The starting design was a 64-residue minibinder against a Stenotrophomonas protein containing a pili assembly chaperone N-terminal domain.

Target sequence: MALLLAGCAGASQALELRPTTLQLQPGQTQAELWLVNDQPSPWQGRILVHQWDQSSGRDRLRPTTAIVASPALPHLPAGARQRVRLVLPAALHAPGEQAFRVLIEPSDPRLPRYSLPLFISPQRTVASALSAQLGARGATPCLRLHNPGSHRARLQDLAFVAAGGARQLLQPGLSGYVLPGATVCWGLPERADGYAGGRFQARRDGTAAEDLGPIAAGASAGL

Starting binder: MKLIKRVEAGNYVLELKFKKNSAEIIAYPKNGDGYIIIDPPYRKISKEEAEKYFEKMVKEFEKQ

Predicted structure:
Amino acid sequence: MALLLAGCAGASQALELRPTTLQLQPGQTQAELWLVNDQPSPWQGRILVHQWDQSSGRDRLRPTTAIVASPALPHLPAGARQRVRLVLPAALHAPGEQAFRVLIEPSDPRLPRYSLPLFISPQRTVASALSAQLGARGATPCLRLHNPGSHRARLQDLAFVAAGGARQLLQPGLSGYVLPGATVCWGLPERADGYAGGRFQARRDGTAAEDLGPIAAGASAGL
Amino acid sequence: MKLIKRVEAGNYVLELKFKKNSAEIIAYPKNGDGYIIIDPPYRKISKEEAEKYFEKMVKEFEKQ
């Protein structure tokens, strides 16, 4: 009887989101997000938008009114789809891409919460090489990356190539984003060589792997 | 948070990250840009519970 535990069966239902990244080009005032409820029970919740920055060296979200969701309180019957418009009511004037996260919070606290990125493109996009340095937080080494460009950098398959040529895959798959103008400090495992004389590699924005440059140990102090 | 598992599911890669009593799932396309963060329903979750929840999420994404 008690072993039938019927309450466990429904806790994992995923809402399908299309697309997985929202983008506003110059002059566009809205983006569309589709929520798809292919489950046998209704879904309802709220849509929030937060500004996304990395000014502290790591991701930070802050509430904002710069982007408005319509509807803000979607209700999806079983099998239904709902378009959510993400509206930019007043133009933003920034030299680089602006970043936000769209938060999707179900009314039922037993269901998962979702978030996905929204970007607003600048009038002119300038991709630039990242600046890589070895940093530290206390005794823990980090890869300090600075993005001087006006477009986000999405890194995958972060790897280290030692001075002797041996390659270590540090982060298979998605390593993270470096937003325009930001500097991040991504934690690294300790190594006997202290990363001296080596270089980092990653795939940037879906391209082939590229070098992020050699790293001088002395340049890593004090992030 | 520490990466515990990575699984390909349909057109996505799912990653389970865990630290102490907190879990986070990241789903991203195998090809393309972007990612979705999926927070499990409970803010306090054991590693074993998080892995079980992750397996359910993988099955859901395999349907997509």
């Amino acid at each position: 009887m008690a072993l039938l535990l019927a309450g466990c069966a429904g806790a994992s239902q995923a809402l399908e989101l299309r697309p997985t990244t929202l983008q506003l080009q110059p002059g566009q005032t809205q983006a569309e997000l589709w929520l798809v409820n292919d489950q046998p029970s209704p879904w309802q919740g709220r849509i929030l938008v937060h500004q996304w920055d990395q000014s502290s060296g790591r991701d930070r979200l802050r509430p904002t009114t710069a982007i408005v969701a319509s509807p803000a309180l979607p209700h999806l019957p079983a099998g239904a789809r709902q378009r959510v418009r993400l509206v930019l009511p007043a133009a933003l004037h920034a030299p680089g891409e602006q970043a936000f996260r769209v938060l999707i919070e179900p009314s039922d606290p037993r269901l998962p919460r979702y978030s996905l990125p929204l970007f607003i493109s600048p009038q002119r996009t300038v991709a630039s090489a990242l600046s890589a340095q070895l940093g530290a937080r206390g005794a823990t080494p980090c890869l300090r990356l600075h993005n001087p460009g006006s477009h986000r950098a999405r890194l995958q398959d972060l790897a280290f190539v030692a001075a002797g040529g041996a390659r270590q895959l540090l982060q298979p798959g998605l390593s993270g984003y470096v937003l325009p103008g930001a500097t991040v400090c991504w934690g690294l495992p300790e190594r006997a060589d202290g990363y001296a004389g080596g270089r980092f590699q990653a795939r940037r924005d879906g391209t082939a792997a590229e070098d992020l440059g050699p790293i001088a140990a002395g340049a890593s102090a004090g992030l | 948070m520490k990466l515990i598992k990575r699984v390909e599911a349909g057109n996505y890669v799912l990653e389970l990250k865990f630290k102490k009593n907190s879990a986070e799932i990241i789903a991203y396309p195998k090809n393309g840009d972007g990612y979705i963060i999926i927070d499990p329903p409970y803010r306090k979750i054991s590693k074993e519970e998080a892995e079980k929840y992750f397996e359910k999420m993988v099955k859901e994404f395999e349907k997509q």

Nothing was measured in a lab: structures were predicted, and each effect was judged from a model's assessment of the interface.

The binder's fourth strand paired with a target strand, with backbone hydrogen bonds from binder Ile37 and Asp39 to target Ser115 and Arg113. Binder Ile36 and Ile38 lay against target Tyr114. The preceding loop reached target Arg152, Arg154 and Tyr177, while the binder's helix ran past target Ser12, Ala14 and Glu16.

## Trial 1

The binder received glutamine in place of Asp33 and alanine in place of Tyr53. Computed binding went down sharply. Asp33 had formed salt bridges with target Arg152 and Arg154, and Tyr53 had rested on target Ser12. Losing the charge or the ring could have mattered, but the model could not place this variant reliably. The starting design remained the incumbent.

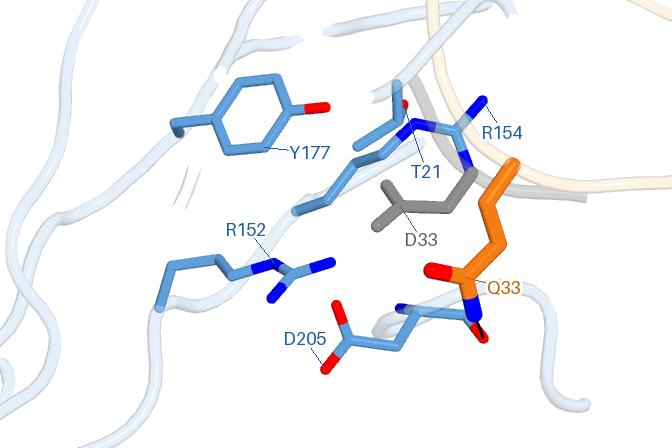
Glutamine (orange) in place of binder Asp33 (gray), with target Thr21, Arg152, Arg154 and Tyr177 (blue). Here and below, any dashes link polar atoms that lie close in one sampled model; the description keeps to bonds found in a majority of the models.

## Trial 2

With threonine in place of Arg6, alanine in place of Ile38 and tyrosine in place of Arg43, the design was less likely to bind, by the model. Binder Ala38 made a backbone hydrogen bond to target Arg113 but lacked isoleucine's packing against target Pro112 and Tyr114, probably because a methyl group is too short. Binder Thr6 kept target Pro172 but missed Gly173.

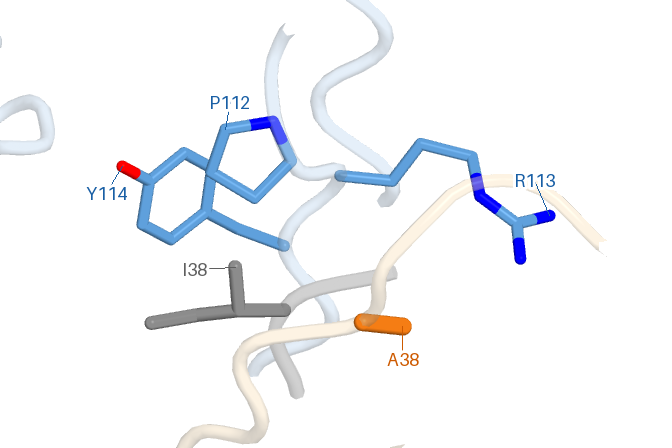
Alanine in place of binder Ile38, with target Pro112, Arg113 and Tyr114.

## Trial 3

This trial put glutamate in place of Asp39 and proline in place of both Tyr42 and Arg43. Computed binding went up, making this the incumbent. Binder Glu39 preserved the backbone pairing and salt bridge with target Arg113, and neither proline made steady target contact. Removing binder Arg43 may have relieved repulsion from that same arginine, and the prolines may have stiffened the loop, but the contributions could not be separated.

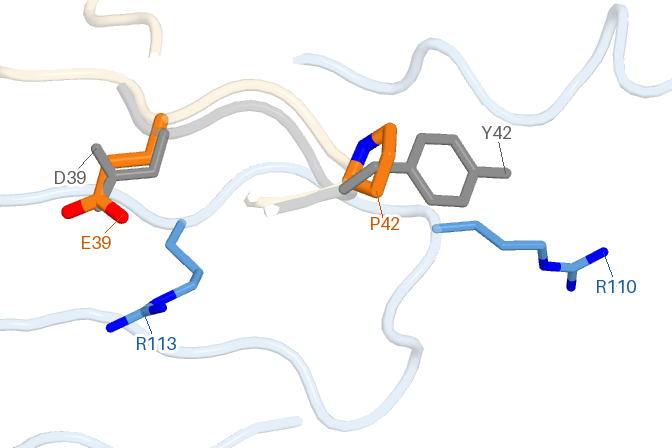
Glutamate in place of binder Asp39 and proline in place of Tyr42, with target Arg110 and Arg113.

## Trial 4

Tyrosine in place of Gly32 and leucine in place of Tyr53 left the design far less likely to bind, by the model. Binder Tyr32 leaned on target Thr20, whereas glycine's backbone had bonded to target Arg154. On the helix, Leu53 lost the contact tyrosine had made with target Pro112 in the incumbent. Either loss could have contributed.

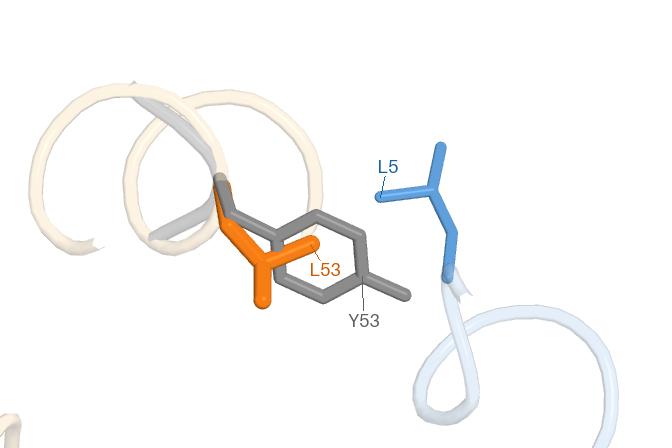
Leucine in place of binder Tyr53, with target Leu5 and the old binder overlaid on the new pose.

## Trial 5

The edits were leucine in place of Ile26, tyrosine in place of Ile37 and asparagine in place of Tyr53. Computed binding fell steeply. Binder Leu26 and Tyr37 added packing against target Leu174 and Ser115, respectively, but the small, polar Asn53 let go of target Pro112. That loss may have outweighed the gains.

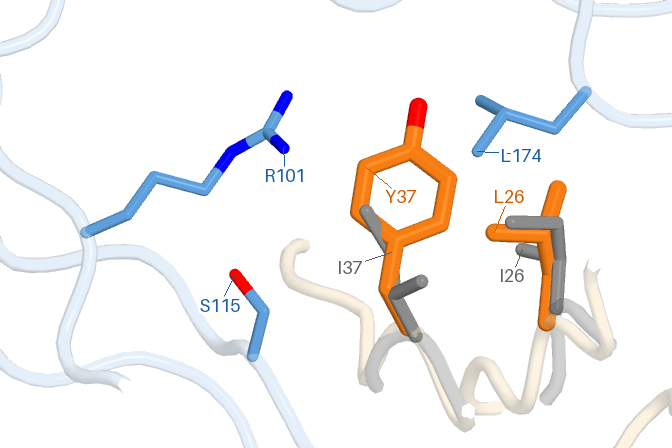
Tyrosine in place of binder Ile37 and leucine in place of Ile26, with target Arg101, Ser115 and Leu174.

## Trial 6

Glutamate in place of Gly32 and arginine in place of Gln64 made binding more likely, by the model, and both were carried forward. Binder Arg64 still lay against target Glu16, where a positive charge is plausibly welcome, and added a hydrogen bond to the backbone of target Leu15. Binder Glu32 only grazed target Arg154, giving up glycine's backbone bond, though its charge may have suited that basic patch.

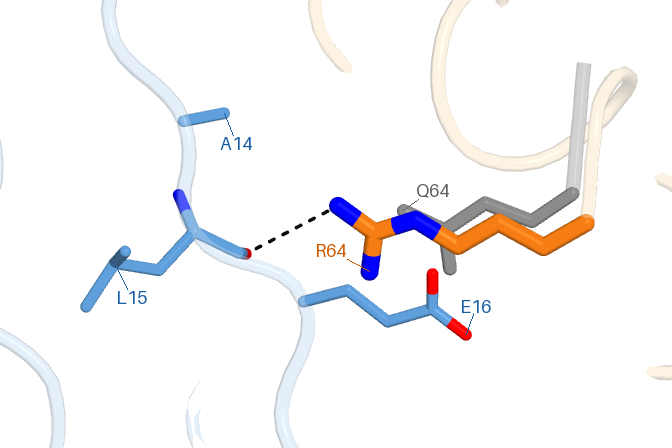
Arginine in place of binder Gln64, with target Ala14, Leu15 and Glu16.

## Trial 7

Next came lysine in place of Val7, leucine in place of Ile26 and phenylalanine in place of Tyr53. Computed binding rose, and all three entered the incumbent. Binder Leu26 settled against target Leu174, which isoleucine had only brushed. Binder Phe53 kept a ring on target Pro112 without the hydroxyl, and Lys7 had no lasting target contact. A better hydrophobic fit was a plausible cause, though no edit was isolated.

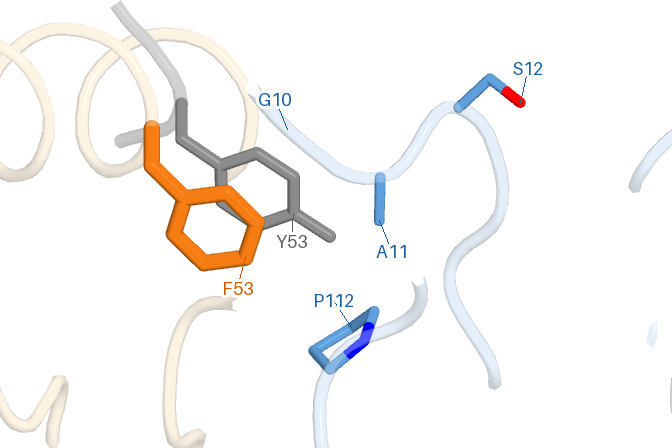
Phenylalanine in place of binder Tyr53, with target Gly10, Ala11, Ser12 and Pro112.

## Trial 8

With phenylalanine in place of Leu3, valine in place of Ile37 and methionine in place of Ile38, computed binding went down. Binder Phe3 retained the contact with target Pro172. The shorter Val37 kept its strand pairing but lost target Arg101, while binder Met38 held target Tyr114 without Pro112. Thinner packing along the strand seemed the likeliest explanation.

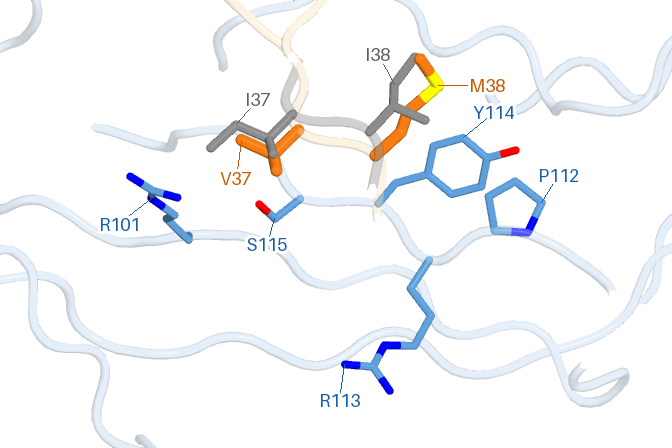
Valine in place of binder Ile37 and methionine in place of Ile38, with target Arg101, Pro112, Tyr114 and Ser115.

## Trial 9

Leucine in place of Ile38 and asparagine in place of Glu49 made the design much less likely to bind, by the model. Binder Leu38 missed target Pro112, and its neighbour Ile37 came off target Arg101. Binder position 49 had no steady target contact before or after, suggesting, without proving, that isoleucine's shape mattered beyond its hydrophobicity.

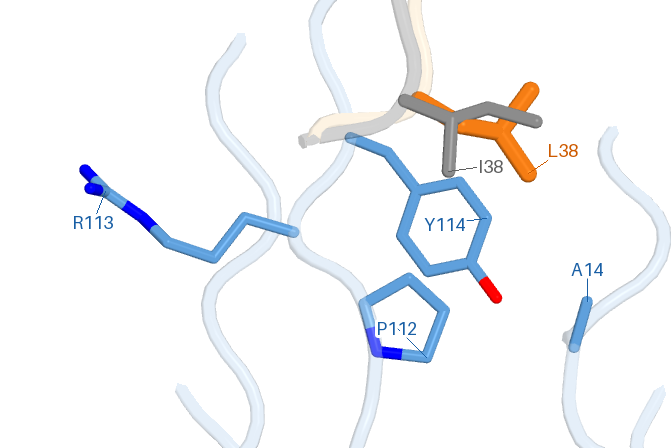
Leucine in place of binder Ile38, with target Ala14, Pro112, Arg113 and Tyr114.

## Trial 10

The binder took phenylalanine in place of Leu26 and aspartate in place of Ile36. Computed binding dropped sharply. Binder Phe26 still met target Leu174, but Asp36 only skimmed target Leu17, Thr20 and Tyr114, where isoleucine had nestled. A carboxylate is costly to pull from water and probably suited this largely nonpolar patch poorly.

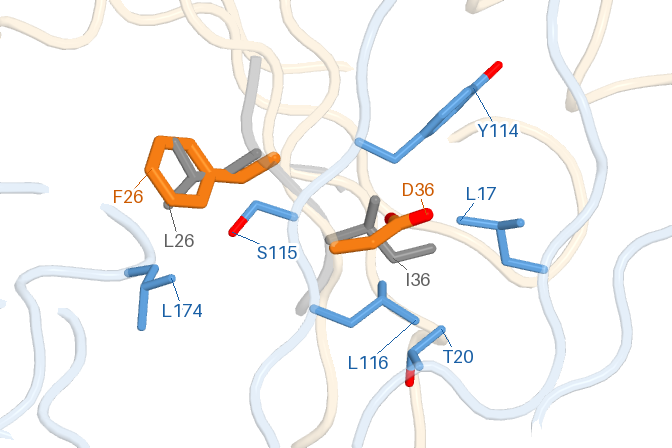
Aspartate in place of binder Ile36 and phenylalanine in place of Leu26, with target Leu17, Thr20, Tyr114 and Leu174.

## Trial 11

This trial combined tryptophan in place of Tyr35, phenylalanine in place of Pro41 and isoleucine in place of Phe53. By the model, binding became far less likely. Binder Trp35 gained target Pro117 but lost tyrosine's hydrogen bond to target Arg101. Binder Phe41 and Ile53 both left target Pro112, for target Pro109 and Ser12 respectively. Uncovering Pro112 may have been costly.

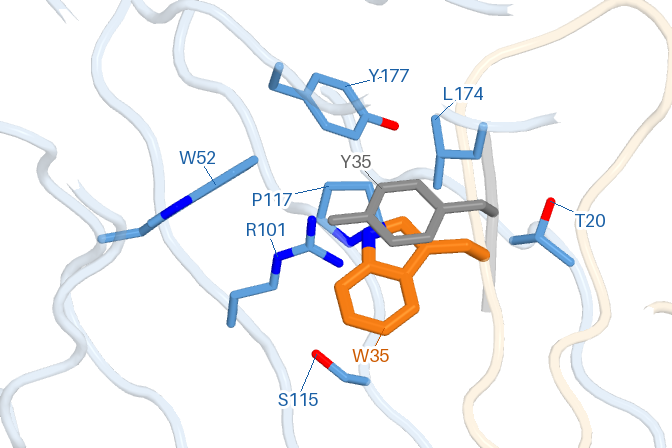
Tryptophan in place of binder Tyr35, with target Arg101, Pro117, Leu174 and Tyr177.

## Trial 12

Histidine in place of Pro29, with leucine in place of both Phe53 and Lys56, sent computed binding far down. Binder position 29 lost its packing on target Thr20, position 53 lost target Pro112, and position 56 still made no steady contact. The whole binder sat differently, so local causes were hard to assign.

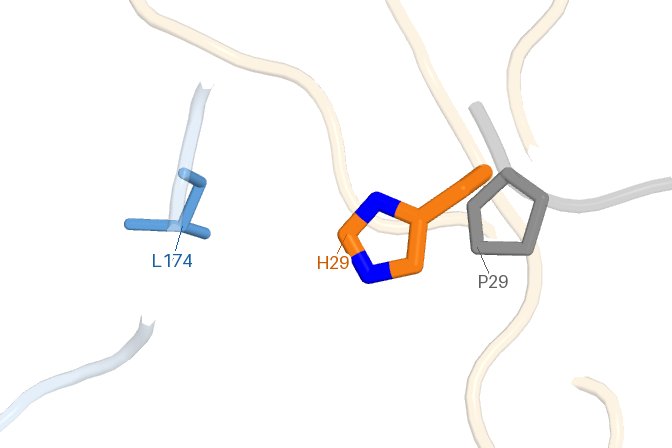
Histidine in place of binder Pro29, with target Leu174 and the old binder overlaid on the new pose.

## Trial 13

Tyrosine in place of Phe53 and glutamine in place of Arg64 restored two starting residues. The design was less likely to bind, by the model. Binder Tyr53 now only grazed target Pro112, and Gln64 lacked the bond to target Leu15's backbone. This fitted the gains in trials 6 and 7 without showing which position mattered more.

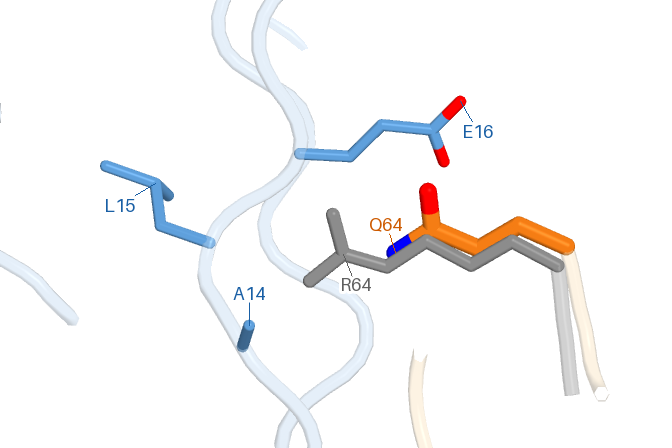
Glutamine in place of binder Arg64, with target Ala14, Leu15 and Glu16.

## Trial 14

With glutamine in place of Leu3, asparagine in place of Gly34 and aspartate in place of Glu49, computed binding declined. The polar Gln3 loosened from target Pro172. Binder Asn34 still bonded to target Thr21, but binder Tyr28 and Pro29 lost target Leu174 and Thr20. Adding a side chain at the glycine may have shifted the loop. Binder Asp49 stayed off the interface.

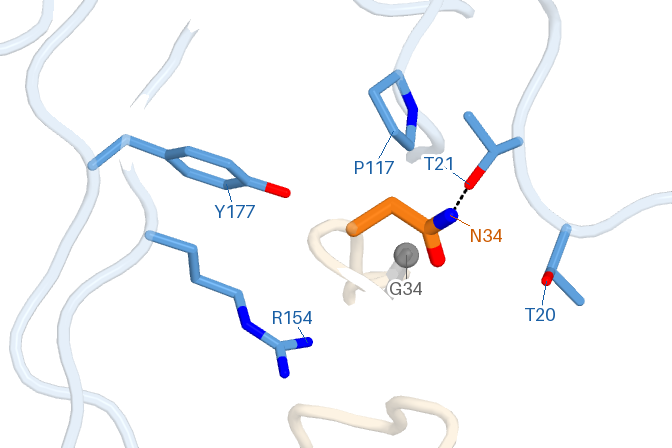
Asparagine in place of binder Gly34, with target Thr20, Thr21, Arg154 and Tyr177.

## Trial 15

Tyrosine in place of Glu32 and leucine in place of Asp33 made binding less likely, by the model. Binder Leu33 lay against target Arg154 and Asp205 but could not reproduce aspartate's salt bridge to target Arg152 or hydrogen bond to Tyr177. Binder Tyr32 made only glancing contacts. Removing two acids probably weakened the match to this basic patch.

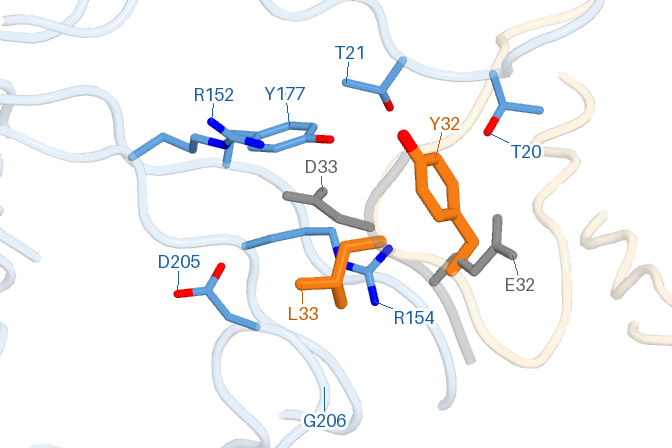
Leucine in place of binder Asp33 and tyrosine in place of Glu32, with target Arg152, Arg154, Tyr177 and Asp205.

## Trial 16

The edits were alanine in place of Leu3, glutamine in place of Glu39 and asparagine in place of Phe53. Computed binding went down greatly. Neutral Gln39 kept the backbone bond to target Arg113 but lost the salt bridge and packing. Binder Ala3 and Asn53 released target Pro172 and Pro112, so any of the three could have been responsible.

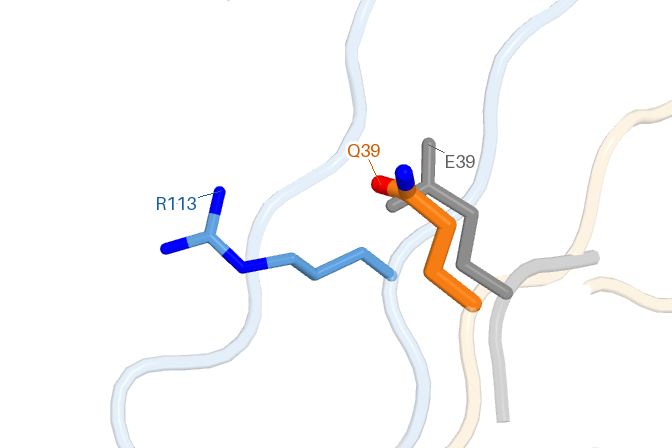
Glutamine in place of binder Glu39, with target Arg113.

## Final design

The best design was the incumbent from trial 7, carrying the edits of trials 3, 6 and 7. By the model, it was far more likely to bind than the start, and its interface was confidently predicted.

Final binder: MKLIKRKEAGNYVLELKFKKNSAEILAYPKNEDGYIIIEPPPPKISKEEAEKFFEKMVKEFEKR

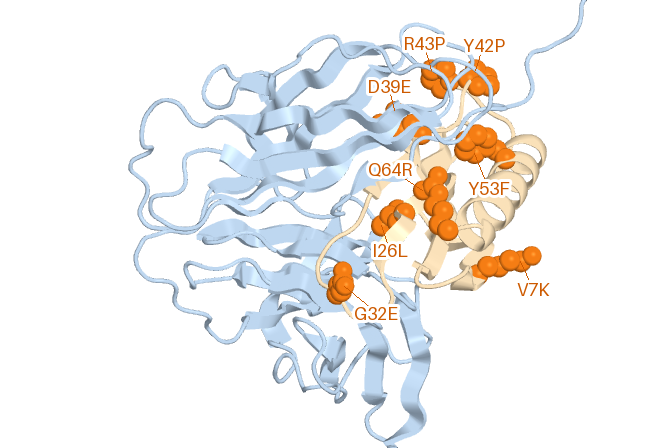
The final complex, with the target pale blue, the binder pale orange and side chains that differ from the start as orange spheres.

The predictions favored a binder strand paired with target Arg113 and Ser115, with isoleucines at binder positions 36 to 38 and an acid at 39 facing target Arg113. Target Pro112 was best covered by binder Ile38, Pro41 and Phe53 together. In the loop before the strand, they favored binder Asp33 for target Arg152, a compact Gly34, and Tyr35 for its bond to target Arg101. At the edges, binder Leu3 and Leu26 suited the nonpolar target Pro172 and Leu174, and binder Arg64 suited the region around target Glu16.

The changes to avoid in the binder were a charge at position 36, reshaping Ile38, neutralizing 33 or 39, and probably a positive charge near target Arg113. Every trial with a nonaromatic residue at binder position 53 was predicted to fare far worse. Because edits always came in groups, each of these preferences remained an inference.